# Fitting a minibinder to a ketosteroid isomerase homolog

A surface that mixes carboxylates with hydrophobic side chains poses a chemical dilemma: covering the nonpolar groups is favorable, but stripping water from the acids is costly. This site on a ketosteroid isomerase homolog from Fontimonas thermophila had that mixture, spread over helices, strands and loops.

Target sequence: MRVEQLPGAVKPLMDLKLAEHIRISGEPSESADADAVAAVVADFHQALQENYREGVLRLFDPSAVVFESGYAEMLDDYVATHLDADLLFAATVKREVLHSEVSVAGDLAYVLTQAASHGSFEGNRIDLRNTETMLLRRIDGQWKIVHIHWSGHDRTSANR

Starting minibinder: MSVDELVGLFARQLEEYRDNEDALMEVYKGIVRVYEAGTEEEKKKLEPVRKRYMVLLIKNRLRQ

Folding the sequences together gives this model.
């Protein structure tokens, strides 16, 4: 089935075996940890939406690295240049989680998210699909973000 | 150089480098340095160029 035959549809990568292939074989007894990890990811995006810079920064480990569009940003670089733009975008455009997969193995976790962003930005209609990978570690009893990878596809220009 | 003159300089640099993310980020580091050292009134004068940077960075990332 071709993706273009389902207008507006996100290919259900989480229903494909991709997420299962990269899932760490963790014990089901870690469901409380999975909830805590998912909460960190949700808190990250809530803090962005609320323009709460300190709320974002508290969720990172200092060693974190952010990847997007071929750029690799150490946390200090992300904070110095990229974060302010993310705060503006999140405050301006509405984000909806389409699917999320959490996996925990001991003190390491990952969250795979497919999201949609909708709205208007600088006079342009936004219809964006994003994929997000977050890696987290339990550090001093708290789950901290150590890596984010973002990728996006802007659907507003695809129907020319 | 006064803050008013710096704002003009930053605005021209942002438009000159609007399609070059690396250059935009270097301009922004300069904007932030002046902003953090500035008075409350000077910070207000710098907000338009801070926001213009954020808009340009977002637009570059959306094209990719």
């Amino acid at each position: 089935m071709r993706v273009e035959q389902l207008p507006g549809a996100v290919k259900p990568l989480m229903d494909l075996k991709l997420a299962e292939h990269i899932r760490i074989s963790g014990e089901p007894s870690e469901s409380a940890d999975a909830d805590a990890v998912a909460a960190v990811v949700a808190d990250f995006h809530q803090a962005l939406q609320e323009n709460y810079r300190e709320g974002v920064l508290r969720l990172f480990d200092p060693s974190a690295v952010v990847f997007e569009s071929g750029y690799a940003e150490m946390l200090d670089d992300y904070v110095a240049t990229h974060l302010d733009a993310d705060l503006l975008f999140a405050a301006t455009v509405k984000r909806e989680v389409l699917h999320s997969e959490v996996s925990v193995a001991g003190d390491l976790a990952y969250v795979l998210t497919q999201a949609a962003s909708h709205g208007s930005f600088e006079g342009n209609r936004i219809d964006l699909r994003n994929t997000e990978t977050m890696l987290l570690r339990r550090i001093d009893g708290q789950w901290k973000i150590v890596h984010i990878h973002w990728s996006g596809h802007d659907r507003t220009s695809a129907n020319r | 150089m006064s803050v008013d003159e710096l704002v003009g300089l930053f605005a021209r640099q942002l438009e000159e480098y609007r399609d070059n993310e690396d250059a935009l980020m270097e301009v922004y580091k300069g904007i932030v340095r002046v902003y953090e050292a500035g008075t409350e009134e000077e910070k207000k004068k710098l907000e338009p160029v801070r926001k213009r940077y954020m808009v340009l960075l977002i637009k570059n990332r959306l094209r990719q």

All structures and binding changes described here were computational predictions, not experimental observations.

The 64-residue binder met the target mainly through its second and third helices. Each candidate was made from, and compared with, the template, meaning the best design up to that point.

## 1. K51Y

Lys51, on the binder's third helix, only grazed the target's Leu88 and Glu122. The binder with K51Y was predicted to underperform the template by a wide margin. The tyrosine packed against Leu88, but that may have been poor compensation for removing a positive charge near Glu122.

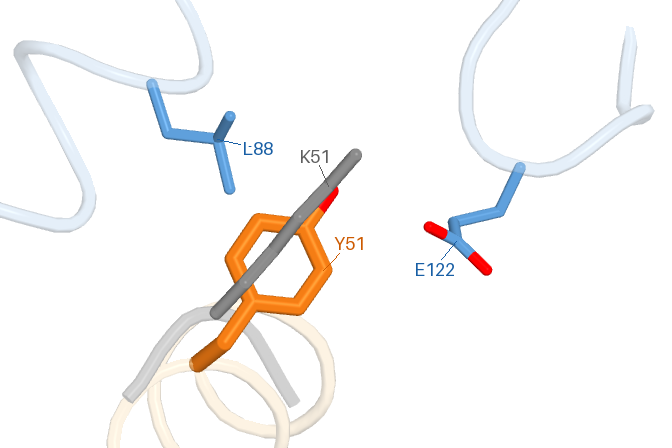
K51Y beside target Leu88 and Glu122, with the old side chain gray, the new one orange and target residues blue. Only one of the repeated predictions is pictured each time, with dashes for its possible hydrogen bonds; only those that persist from model to model count as bonds in the text.

## 2. E21Q+M54I

Glu21, on the binder's second helix, lay against target Tyr71, while Met54, on the third, covered target Asp84, Ala85 and Leu88. Computed binding was much weaker. Both replacements kept those partners, although binder Leu57 left target Ala85. This pair alone could not show which mutation was responsible.

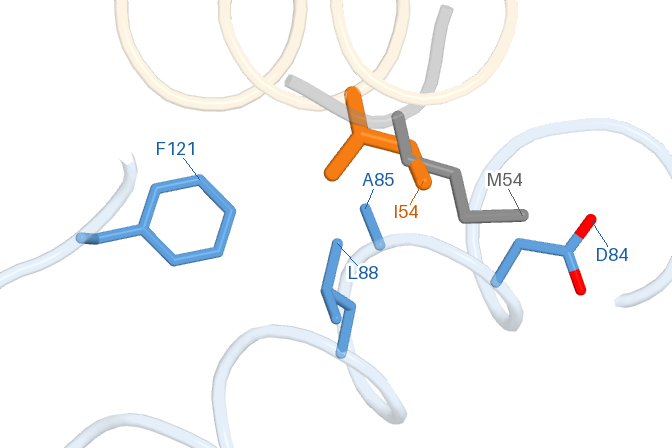
M54I with target Asp84, Ala85, Leu88 and Phe121.

## 3. E21Q+Q64L

Here the change at Glu21, beside target Tyr71, accompanied one at the binder's C-terminal Gln64, which rested on target Ser69. Together they made predicted binding stronger, and this candidate became the template.

Gln21 stayed on Tyr71, now joined by binder Met25 and Arg61, while Leu64 reached target Ile126. Pairing aliphatic side chains plausibly buried more nonpolar surface, though the mutations were not separated here.

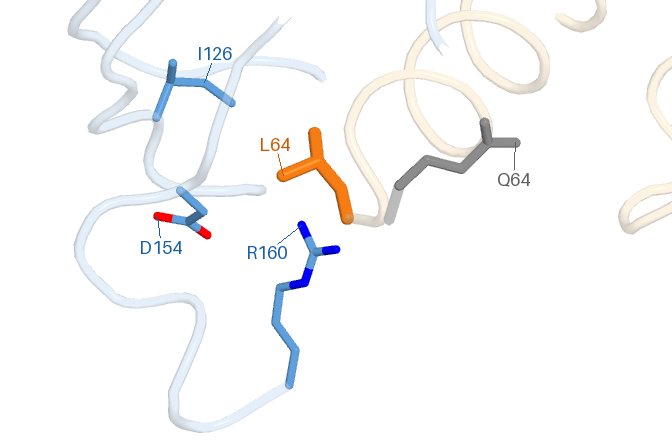
Q64L with target Ile126, Asp154 and Arg160, the old binder overlaid on the new pose.

## 4. V32F

Val32, on the binder's second helix, had no persistent target contact. V32F left predicted binding about the same, and valine was retained. The ring reached target Val79 and Ala80, but binder Arg50 came close to the like-charged target Arg53, and binder Leu57 left target His82. Gains and losses may have cancelled.

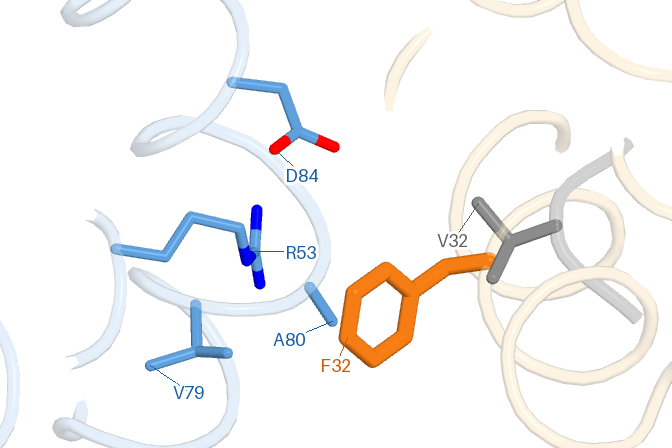
V32F with target Arg53, Val79, Ala80 and Asp84.

## 5. M54I

Binder Met54, lying across target Asp84, Ala85 and Leu88, was now changed alone. Predicted affinity fell far below the template's. Isoleucine touched the same residues, but binder Tyr53 lost its packing and backbone hydrogen bond with target Thr81. A β-branched side chain probably fitted less readily than flexible methionine, disturbing the neighboring contacts.

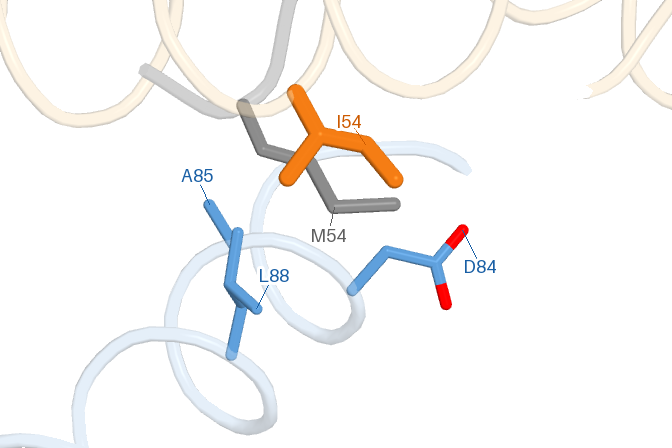
M54I against target Asp84, Ala85 and Leu88.

## 6. R50S

Arg50, on the binder's third helix, formed a salt bridge with target Asp84. After R50S, the binder showed a large loss in predicted affinity. Serine, short and neutral, made no lasting contact. With no other contacts changing, the missing ion pair was the likely cause.

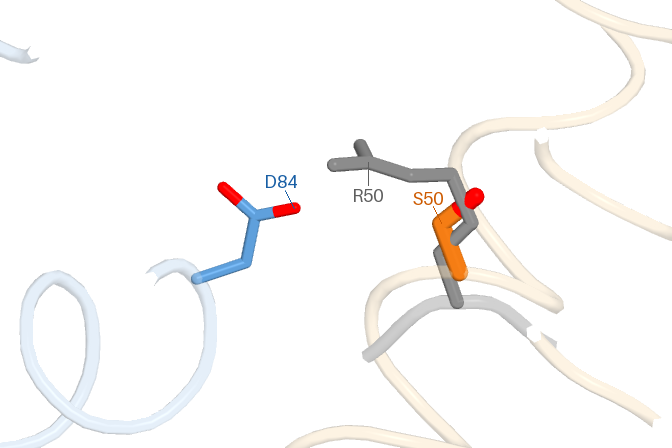
R50S near target Asp84.

## 7. Q21I+R61Q

Binder Gln21 packed against target Tyr71. Arg61, late in the third helix, also touched that ring, formed salt bridges with target Glu68 and Glu73, and hydrogen-bonded to target His82. The double mutant was predicted to underperform the template. Ile21 kept Tyr71, but Gln61 merely brushed Glu68 and His82. Losing the bridges was a plausible cause, although Q21I could have contributed.

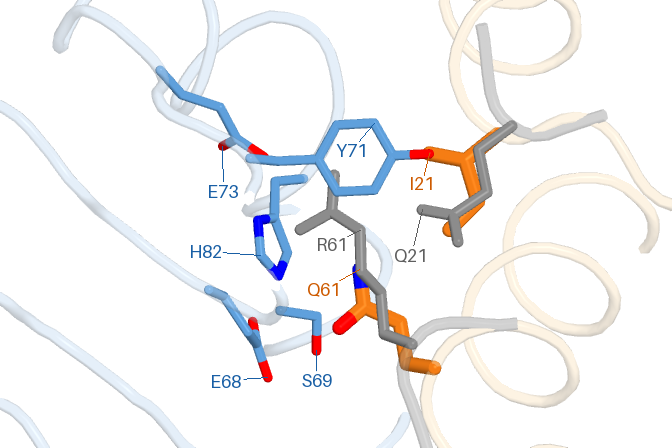
R61Q and Q21I with target Glu68, Ser69, Tyr71, Glu73 and His82.

## 8. F10W+M54L

Phe10, on the binder's first helix, had no regular target partner, whereas Met54 covered target Asp84, Ala85 and Leu88. The calculation gave weaker binding. Trp10 likewise stayed off the target, and Leu54 kept methionine's partners, but binder Tyr53 again lost its hydrogen bond to target Thr81. That suggested a shape mismatch at 54, without excluding an effect of tryptophan on the fold.

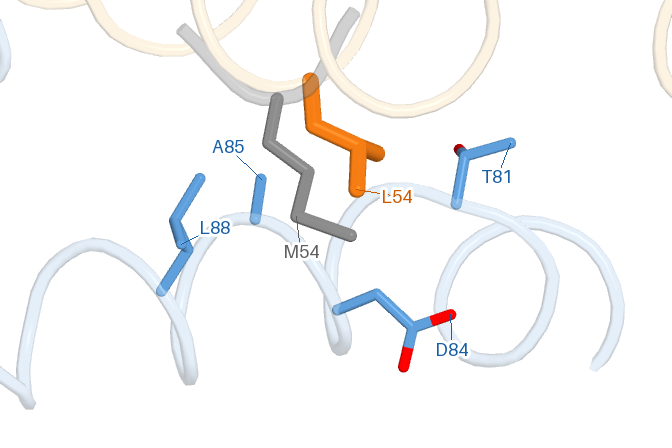
M54L with target Thr81, Asp84, Ala85 and Leu88.

## 9. R61M

Binder Arg61, the partner of target Glu68, Glu73, Tyr71 and His82, was replaced by itself. R61M made predicted binding weaker. Methionine packed against Glu68 and His82 but supplied neither salt bridges nor the hydrogen bond. As with glutamine, a neutral side chain seemed a poor match for this acidic patch.

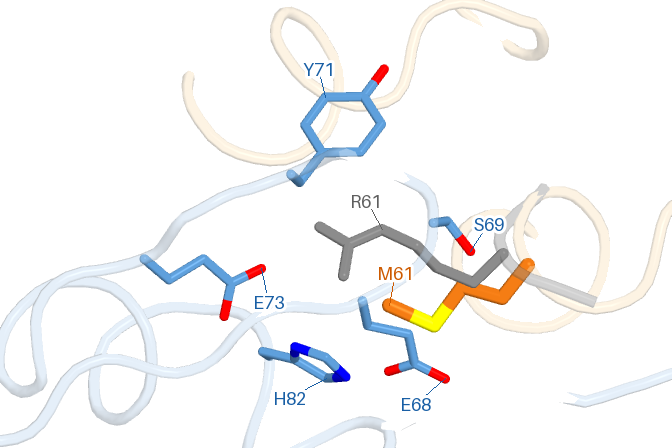
R61M with target Glu68, Ser69, Tyr71, Glu73 and His82.

## 10. K51Y

In the current template, binder Lys51 packed against target Leu88 and formed a salt bridge with target Glu122. K51Y hurt predicted binding here too, though less severely than before. Tyrosine kept Leu88 and hydrogen-bonded to Glu122. Both results suggested that a neutral hydroxyl could not replace a positive charge near that glutamate.

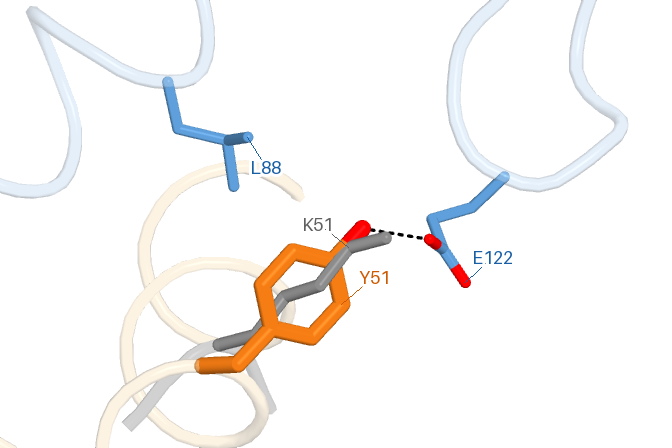
K51Y with target Leu88 and Glu122.

## 11. N60H

Asn60, near the end of the binder's third helix, made no sustained target contact. With N60H, predicted affinity increased, and this candidate became the template. Histidine did not engage the target either, although binder Ile58 gained packing against target Leu88. The effect may have been indirect, as the contacts offered no clear explanation.

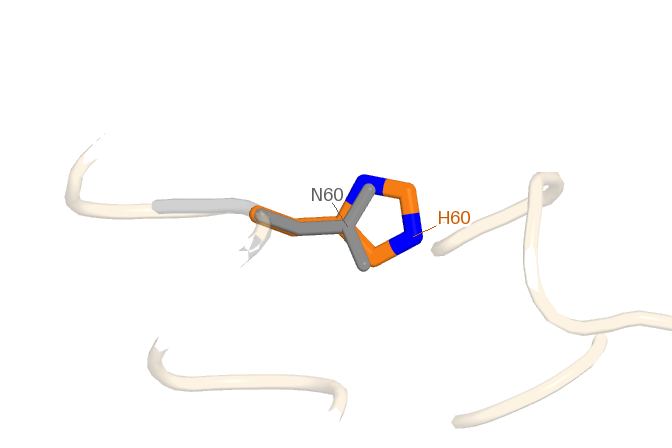
N60H, with no target residue near enough to draw.

## 12. K29Y+R50P

Lys29, on the binder's second helix, lay against target Thr81, and binder Arg50 paired with target Asp84. These mutations brought a large loss in predicted affinity. Tyr29 hydrogen-bonded to target Asp77 and packed against Ala80 and Thr81, but Pro50 had no stable contact, and binder Tyr28 lost its hydrogen bond to Asp84. The result echoed R50S, and proline may also have strained the helix; K29Y could not be judged separately.

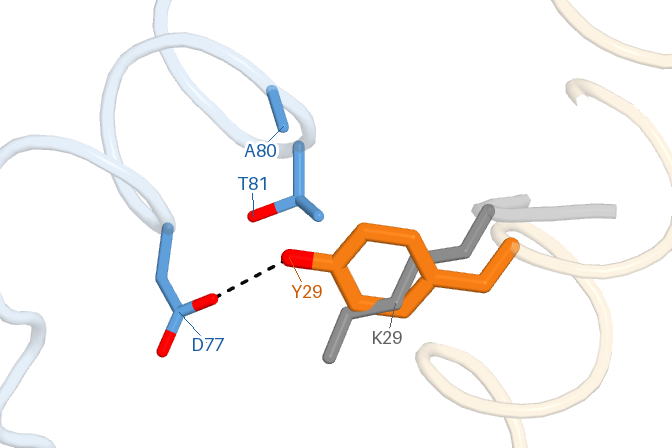
K29Y with target Asp77, Ala80 and Thr81.

## 13. L64Q

Binder Leu64, which now rested on target Phe121 and Ile126, was returned to glutamine. The revertant was predicted to underperform the template. Gln64 went back to target Ser69, leaving the hydrophobic patch. This isolated a benefit of leucine, most likely from nonpolar burial.

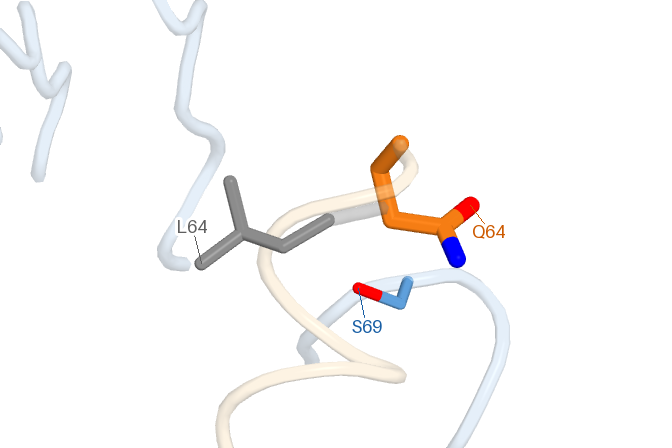
L64Q with target Ser69, the old binder overlaid on the new pose.

## 14. E36M+M54I

Glu36, on the binder's second helix, had no consistent target contact, while Met54 spanned target Asp84, Ala85 and Leu88. Computed binding was far weaker. Met36 found no partner, Ile54 lost Asp84, and binder Tyr53 lost its hydrogen bond to target Thr81. Given its earlier effect alone, M54I could have accounted for the drop.

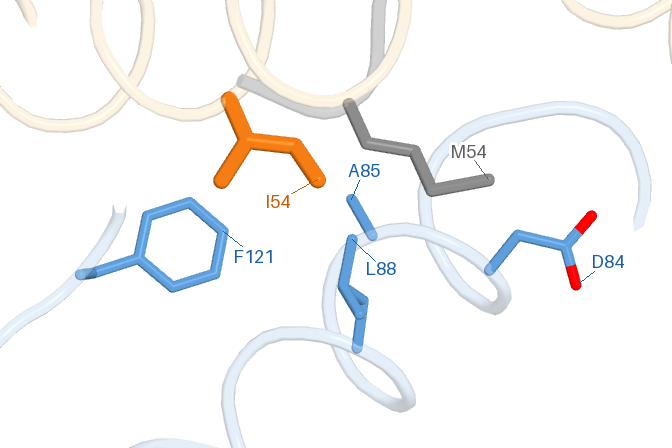
M54I with target Asp84, Ala85, Leu88 and Phe121.

## 15. M54I

Binder Met54, against target Asp84, Ala85 and Leu88, was changed alone in the His60 template. M54I made predicted binding much weaker. Isoleucine retained those partners, but binder Tyr53 lost target Thr81 and binder Leu57 lost target His82. Once more, shape appeared to matter beyond hydrophobicity.

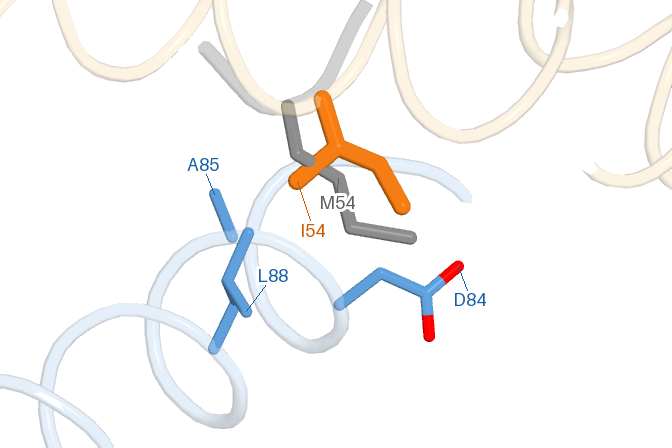
M54I beside target Asp84, Ala85 and Leu88.

## 16. L64M

Leu64, at the binder's C-terminus, packed against target Phe121 and Ile126. L64M did not appreciably change predicted binding, so leucine stayed. Methionine reached the same residues, suggesting that this patch accepted more than one hydrophobic shape.

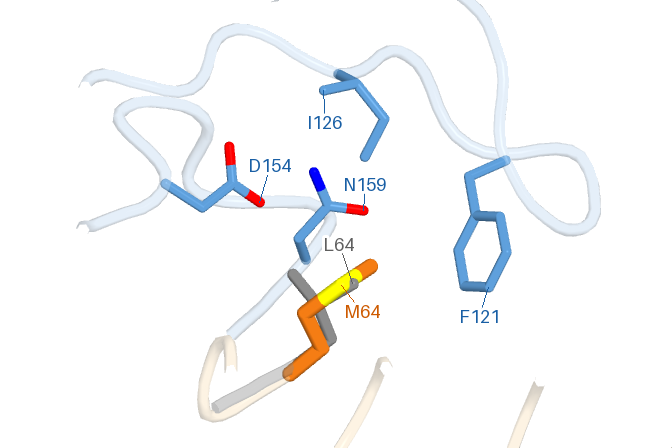
L64M with target Phe121, Ile126, Asp154 and Asn159.

## What the target asked of a binder

The best design was candidate 11, carrying E21Q+N60H+Q64L. It was predicted to bind better than the starting binder, with a confidently modelled interface.

Final sequence: MSVDELVGLFARQLEEYRDNQDALMEVYKGIVRVYEAGTEEEKKKLEPVRKRYMVLLIKHRLRL

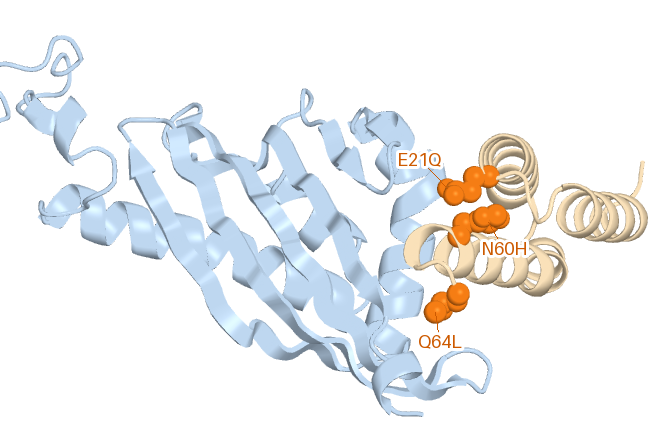
The final complex, with the target pale blue, the binder pale orange and the side chains that differ from the start as orange spheres.

The predictions favored positive binder side chains facing the target's acids: Arg50 for Asp84, Arg61 for Glu68 and Glu73, and Lys51 near Glu122, although that last bridge was not present in every model. Among the hydrophobic contacts, they favored unbranched Met54 over target Ala85 and Leu88, and leucine or methionine at binder position 64 against target Phe121 and Ile126. Binder Tyr28, Tyr53, Ile58 and Leu62 also supported the interface but were never varied. His60 helped for unclear reasons, and Gln21 was never tested alone.

The changes to avoid, by these predictions, were neutralizing the binder's charges at 50, 51 or 61, putting isoleucine at 54, and returning 64 to polar glutamine. Extra aromatic packing at 32 brought no computed advantage.